An arginine on a helix of ThiS, a sulfur carrier in thiamine biosynthesis, stands out in the site considered here, which spans that helix and a neighbouring strand. This ThiS comes from Thermodesulfobacteriota, and the binder is a nanobody. Nothing here is measured: every structure and every effect on binding is a prediction.

Target sequence: MVIVNFRLSEIGRVVISLNDPEKWETLVQRCAARSAIELGTILAVRRGRLLQGDDLVADGDEIEVFPALSGG

Starting nanobody: QVQLVESGGGLVQAGGSLRLSCAASGRTFSIEQTGWFRQAPGKEREFVAAIARSDGSTYYADSVKGRFTISRDNAKNTVYLQMNSLKPEDTAVYYCAADDIYIGTTRESAFQYWGQGTQVTVSS

Predicted structure:
């Protein structure tokens, strides 16, 4: 399973089953759609490194998601 | 993909009990939450109960709390809804629903897979 912790968000902790690796941008949008909560700009961290939209997420990953401050 | 089949519906007297079953087939290992919704004639479909696969957490609508119990048998890939102290207002078509994401919400949008429903009728 994959764990995504949406910090400072009503979404909270999300558990996802993946058979095959999935792009982070696809996975995060699926989570938002299920919650019916719009995500603003976010930062995602996996094992202490920033996660990019095209990075693959796989079973066993644990991701921390934070709201990002917009340019100001 | 996941297929869900409900069973156990029927006619029961007020105060009676029924046990609904939701049997899952297909990629059942990908299911992270399973729940029940119901729709009475002329009303919107409403949440009844749900259970998480990962930690077994359960959620209930206020209208059924204390009377209904949701449970899971992992060996059979089946989720049950035990309905006790049934009232005429519980009369509805009951739908099993499931998703590969557990978010802990009662919204229909959280559930991707749906069964065809089973009728429960509670007579006074």
């Amino acid at each position: 399973m994959v764990i995504v912790n949406f910090r400072l968000s009503e979404i909270g902790r999300v558990v996802i089953s993946l058979n095959d690796p999935e792009k982070w941008e696809t996975l995060v949008q699926r989570c938002a759609a299920r919650s019916a909560i719009e995500l603003g700009t976010i930062l995602a961290v996996r094992r202490g490194r920033l996660l990019q939209g095209d990075d693959l997420v796989a079973d066993g990953d644990e991701i921390e998601v934070f709201p990002a401050l917009s340019g100001g | 993909q996941v297929q869900l089949v409900e069973s156990g519906g029927g006619l029961v007297q007020a105060g009676g009990s029924l046990r609904l079953s939701c049997a899952a087939s297909g990629r059942t290992f990908s299911i992270e939450q399973t729940g029940w919704f119901r729709q009475a004639p002329g009303k919107e479909r409403e949440f009844v109960a749900a259970i998480a696969r990962s930690d077994g957490s359960t959620y209930y609508a206020d209208s059924v709390k204390g009377r209904f119990t949701i449970s899971r048998d992992n060996a059979k890939n089946t989720v049950y809804l035990q309905m006790n102290s049934l009232k005429p207002e519980d009369t509805a078509v009951y739908y099993c629903a499931a998703d590969d994401i557990y978010i802990g919400t009662t919204r229909e949008s959280a559930f991707q897979y749906w069964g065809q429903g089973t009728q429960v009728t509670v007579s006074s």

Residues are numbered sequentially along each chain, without an antibody numbering scheme. All mutations are in the nanobody, and each variant is built on and compared with the best design so far.

What does Ile101Trp do in CDR3, where the isoleucine nestles against target Ile16, Arg30, Cys31 and Arg34?

Prediction: The modelled interaction gets weaker, and the variant has no reliable docked position. Tryptophan's broad ring is probably too large for the space between strand and helix.

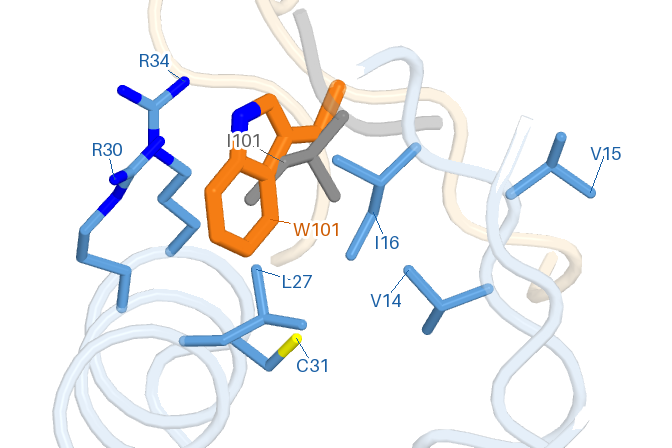
Ile101Trp near target Ile16, Arg30, Cys31 and Arg34, with the old side chain gray, the new one orange and target residues blue. These views use one predicted model apiece and draw its polar contacts as dashes; some don't hold up in repeat predictions, and the text doesn't count them.

Next door, Asp100 forms salt bridges with target Arg30 and Arg34, and its backbone hydrogen-bonds to that of target Ser17. How does Asp100Val fare?

Prediction: It is predicted to bind worse, with no dependable pose. Valine cannot pair with the arginines, which likely explains the loss.

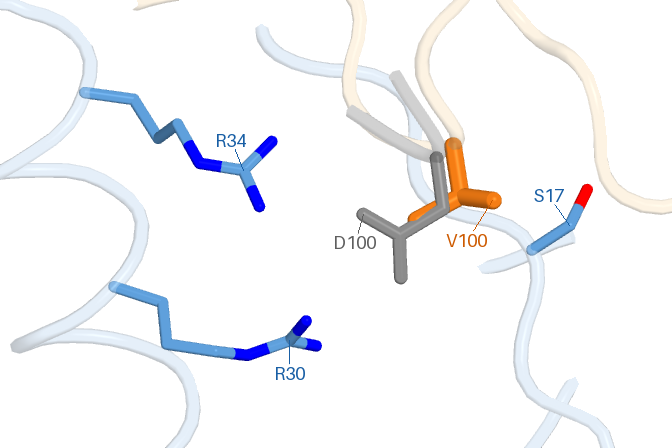
Asp100Val with target Ser17, Arg30 and Arg34.

Asp99 lies against target Arg34 in a salt bridge, while Arg107, further along CDR3, only grazes target Ser35 and Ala36. What follows from Asp99Glu/Arg107Ile?

Prediction: Predicted affinity is lower, and the placement is uncertain. Glutamate keeps the charge but may reach too far, although either mutation could be responsible.

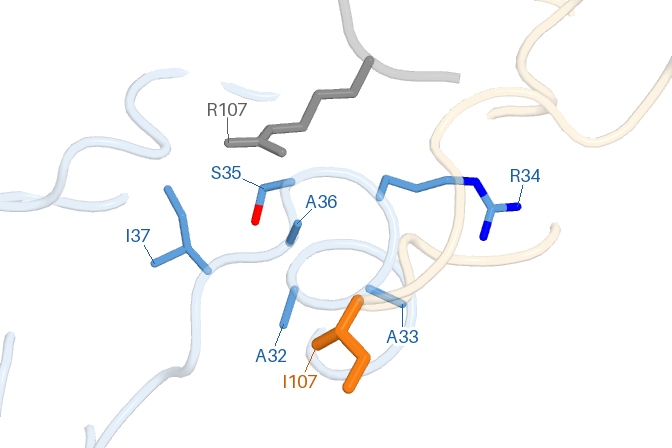
Arg107Ile near target Arg34, Ser35 and Ala36, with the variant laid onto the earlier design's pose.

What about Asp99Thr/Arg107Thr, which puts small, neutral side chains at the same positions?

Prediction: The predicted effect is negative, again without a trustworthy pose. Threonine cannot form a salt bridge with target Arg34, a plausible cause that cannot be separated from the loss of the binder's Arg107.

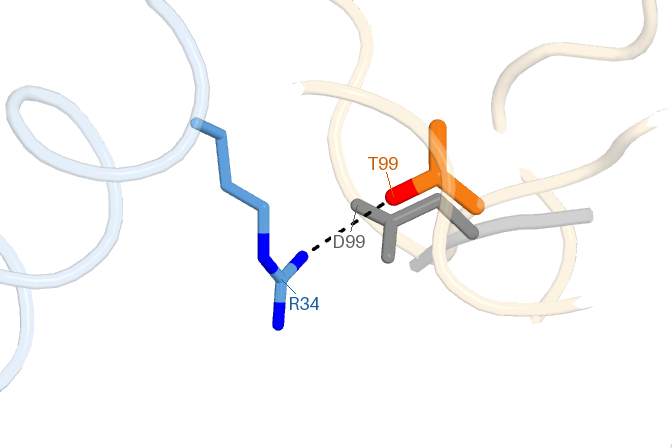
Asp99Thr with target Arg34.

In CDR3, Tyr102 rests on target Val15 and shares backbone hydrogen bonding with it, and Ile103 contacts target Val14, Arg34 and Ser35. How does Tyr102Ile/Ile103Val compare?

Prediction: The pair is predicted to weaken binding and yields no convincing complex. Both side chains shrink, so together they may cover too little of the target.

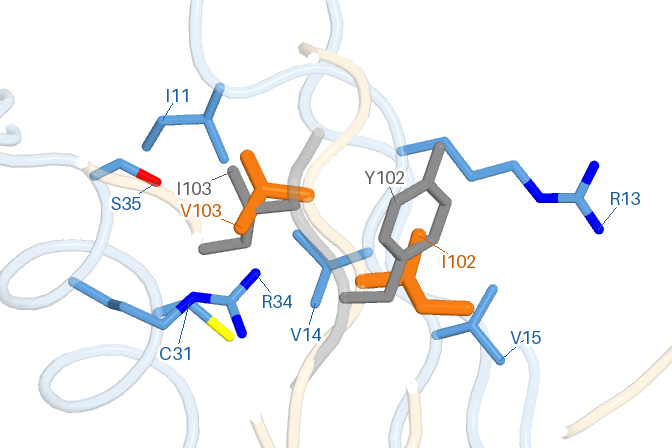
Tyr102Ile/Ile103Val near target Val14, Val15, Arg34 and Ser35.

In CDR1, Glu32 lies along target Val15, Ile16 and Ser17. What happens with Glu32Lys/Arg107Trp, which also replaces the arginine skimming target Ser35 and Ala36?

Prediction: This variant is predicted to bind worse, and its docking is unresolved. The reversed charge, the bulky ring or both could be at fault.

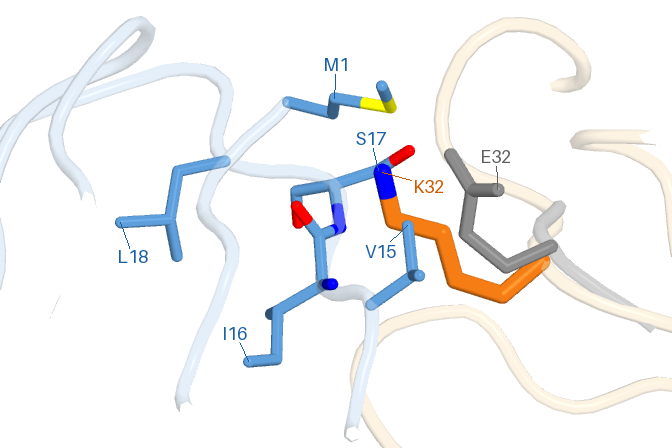
Glu32Lys near target Val15, Ile16 and Ser17, with the variant laid onto the earlier design's pose.

Phe29 of CDR1 leans on target Asn19. What does Phe29Ile/Arg107Tyr do, again replacing the lightly engaged arginine?

Prediction: Predicted affinity is about the same. Ile29 still meets target Asn19, Tyr107 makes no lasting contact, and the binder's Ser30 now touches target Ser17. Neither original side chain seems essential in this setting.

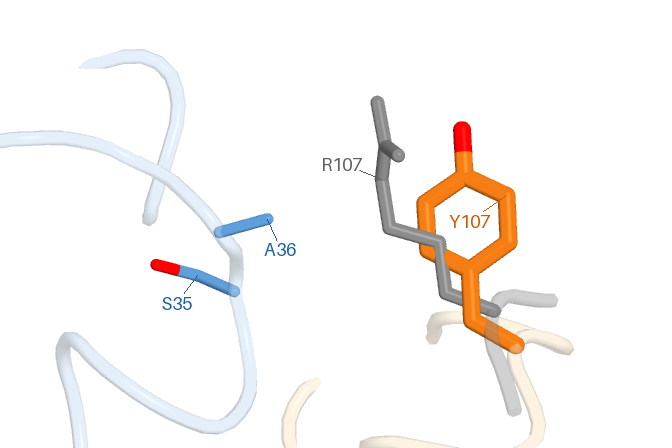
Arg107Tyr with target Ser35 and Ala36.

Ser109 of CDR3 hydrogen-bonds to the backbone of target Arg34. What is the effect of Ser109Thr?

Prediction: The modelled interaction is essentially unchanged. Threonine keeps the hydroxyl and the hydrogen bond, and its extra methyl apparently adds little.

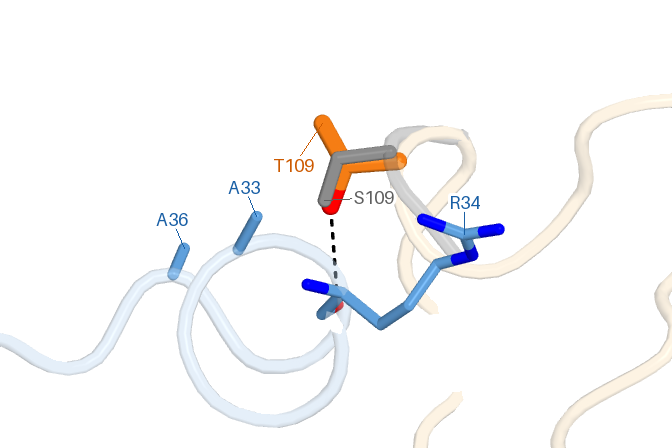
Ser109Thr near target Ala33, Arg34 and Ala36.

What if Glu32Ile alone sets a hydrophobic side chain where glutamate meets target Val15, Ile16 and Ser17?

Prediction: Predicted affinity is lower, and no well-defined pose emerges. Isoleucine branches close to its backbone and may fit poorly against the target strand.

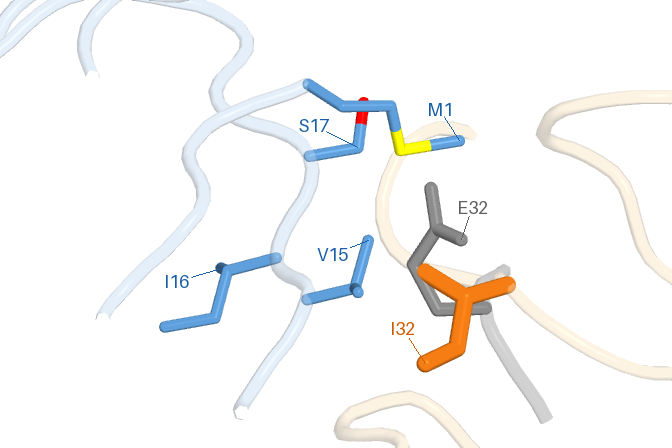
Glu32Ile near target Val15, Ile16 and Ser17.

How does Phe29Asn/Glu32Ala fare, replacing both the ring on target Asn19 and the glutamate along the strand?

Prediction: The modelled interaction gets stronger, and this becomes the best design so far. Ala32 only brushes target Val15 and Ser17, while the backbones of binder Asn29 and Ser30 hydrogen-bond to target Ser17. Binder Arg107 gains a hydrogen bond to the backbone of target Ser35, and Ser109 loses its bond to target Arg34. Smaller side chains may let CDR1 settle against the target, though neither mutation can be credited alone.

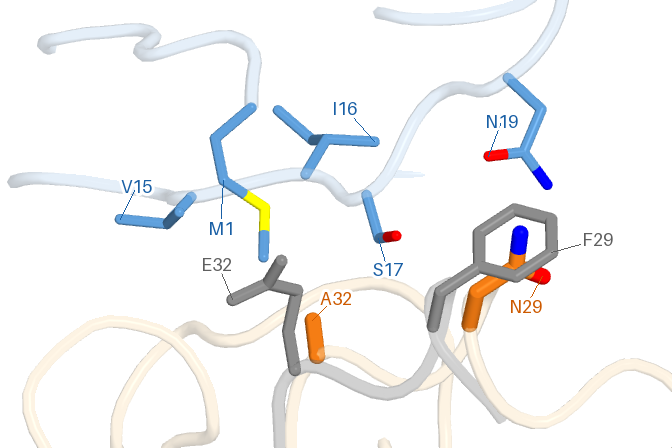
Phe29Asn/Glu32Ala near target Val15, Ile16, Ser17 and Asn19.

With those mutations carried forward, what does Ile31Thr do to a CDR1 residue in only glancing contact with target Ser17?

Prediction: It is predicted to weaken binding. Thr31 makes the same faint contact, but binder Ser30 trades its backbone bond to target Ser17 for a hydrogen bond to target Asn19, and Arg107 comes off target Ala36. Isoleucine may help hold the loop in shape.

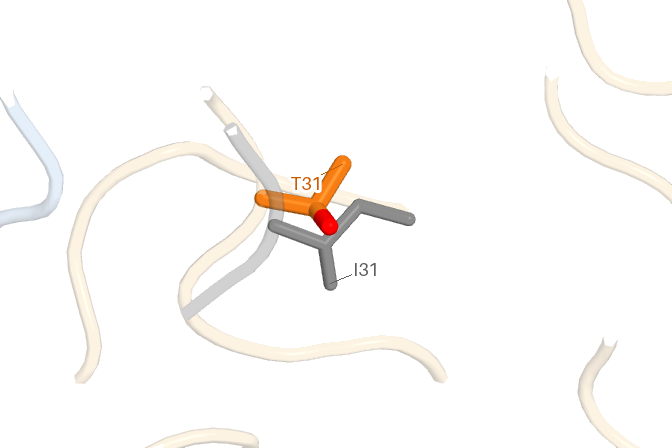
Ile31Thr, with no target residue close enough to be drawn.

What about Asp99Gln on its own, putting an amide in place of the acid paired with target Arg34?

Prediction: The modelled interaction gets much weaker, and the nanobody cannot be placed reliably. Glutamine is both neutral and longer. Taken with the glutamate and threonine variants, this suggests that the position needs a negative charge at aspartate's short reach.

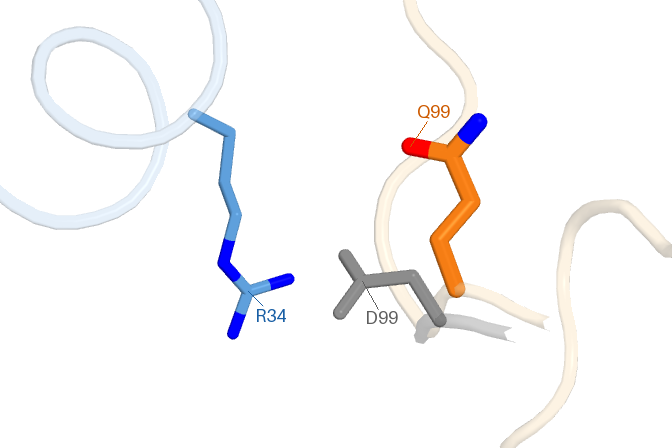
Asp99Gln with target Arg34.

How does Asp100Tyr compare, with a phenol replacing the acid that pairs with target Arg30 and Arg34?

Prediction: The predicted effect is negative. Tyr100 keeps the backbone bond to target Ser17, lies against target Ile16 and Arg30, and hydrogen-bonds to the latter. Among other shifts, binder Arg27 gains a salt bridge with target Asp20, while Ile103 and Arg107 lose contacts with target Ser35. The new contacts apparently cannot replace aspartate's salt bridges, which valine also lacks.

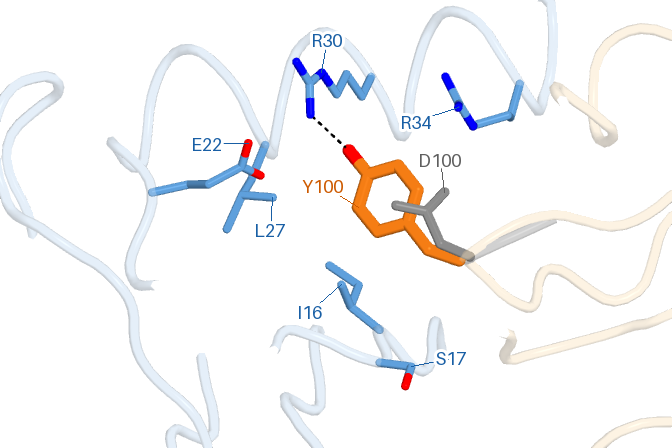
Asp100Tyr near target Ile16, Ser17, Arg30 and Arg34.

Asn29 hydrogen-bonds through its backbone to target Ser17. What does Asn29Ser do?

Prediction: It is predicted to bind about as well, and Asn29 stays. Serine makes the same bond, as expected for a contact that does not use the side chain.

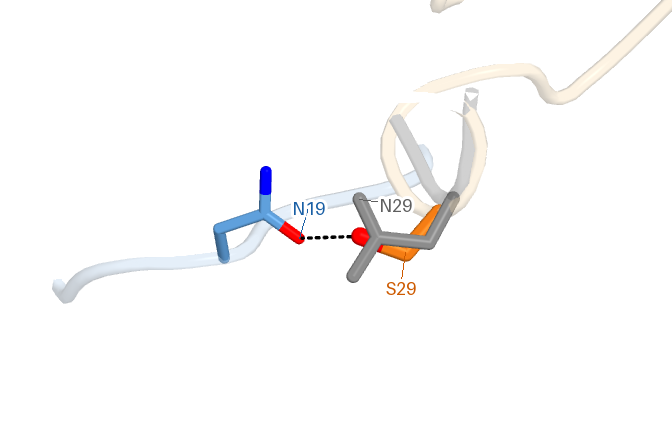
Asn29Ser with target Asn19.

Ser109 now only skims target Ala33 and Arg34. What follows from Ser109Gly?

Prediction: Predicted affinity is higher, making this the best design so far. Gly109 has no persistent target contact, but the hydrogen bond from binder Arg107 moves from the backbone of target Ser35 to that of target Arg34. Removing the side chain may give the loop room to adjust, which threonine would not.

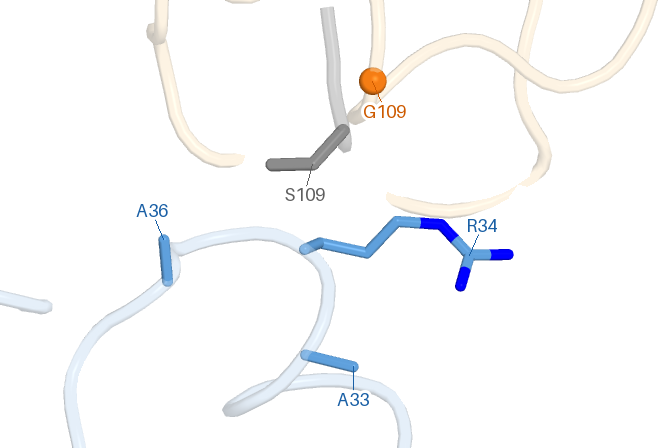
Ser109Gly near target Ala33, Arg34 and Ala36.

Gly104 of CDR3 has no regular contact with the target. What does Gly104Lys do on this background?

Prediction: The mutation is predicted to strengthen binding and is kept. Lys104 makes no consistent contact either, so the contacts do not explain the gain.

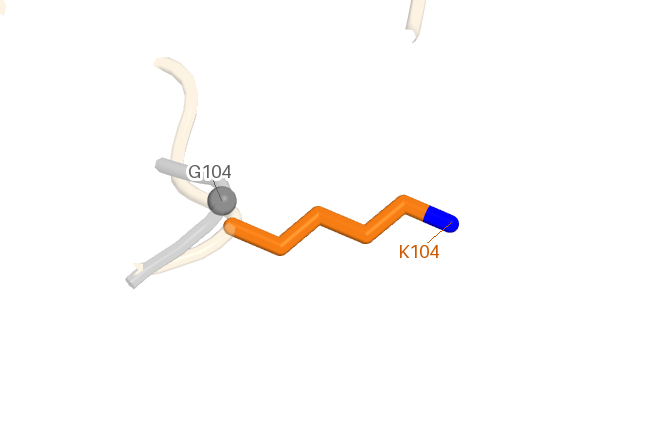
Gly104Lys, with no target residue close enough to be drawn.

The best design overall carries Phe29Asn/Glu32Ala/Gly104Lys/Ser109Gly. It is predicted to bind far better than the starting nanobody, and its interface is modelled with confidence.

Final nanobody: QVQLVESGGGLVQAGGSLRLSCAASGRTNSIAQTGWFRQAPGKEREFVAAIARSDGSTYYADSVKGRFTISRDNAKNTVYLQMNSLKPEDTAVYYCAADDIYIKTTREGAFQYWGQGTQVTVSS

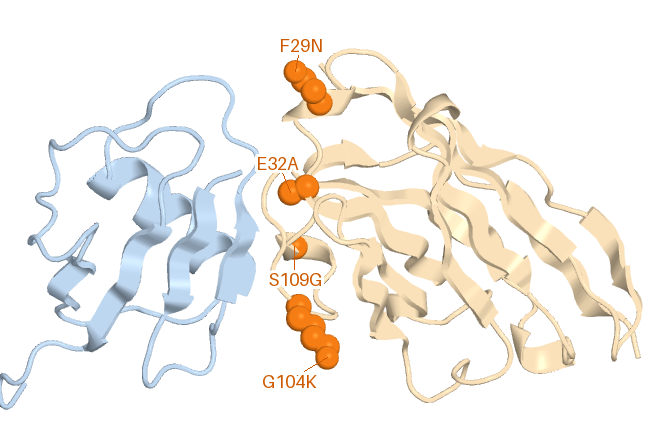
The whole final complex, with the target pale blue, the binder pale orange and the side chains that differ from the start as orange spheres.

For this target, the predictions favor a CDR3 that joins helix and strand. Binder Asp99 and Asp100 supply short acidic side chains, both for target Arg34 and the latter also for target Arg30. Ile101 provides a medium-sized hydrophobic side chain between target Ile16 and the helix. Tyr102 follows the strand at target Val15, and Ile103 covers target Ile11, Val14 and Ser35.

Around that core, the predictions favor CDR1 backbone bonds to target Ser17, with asparagine or serine at binder position 29 alongside Ile31 and Ala32. They also favor Gly109, with binder Arg107 reaching the backbone of target Arg34, and, for unclear reasons, Lys104. They argue against neutralizing either aspartate, putting tryptophan at 101, shrinking 102 and 103 together, or placing threonine at 31 or isoleucine at 32.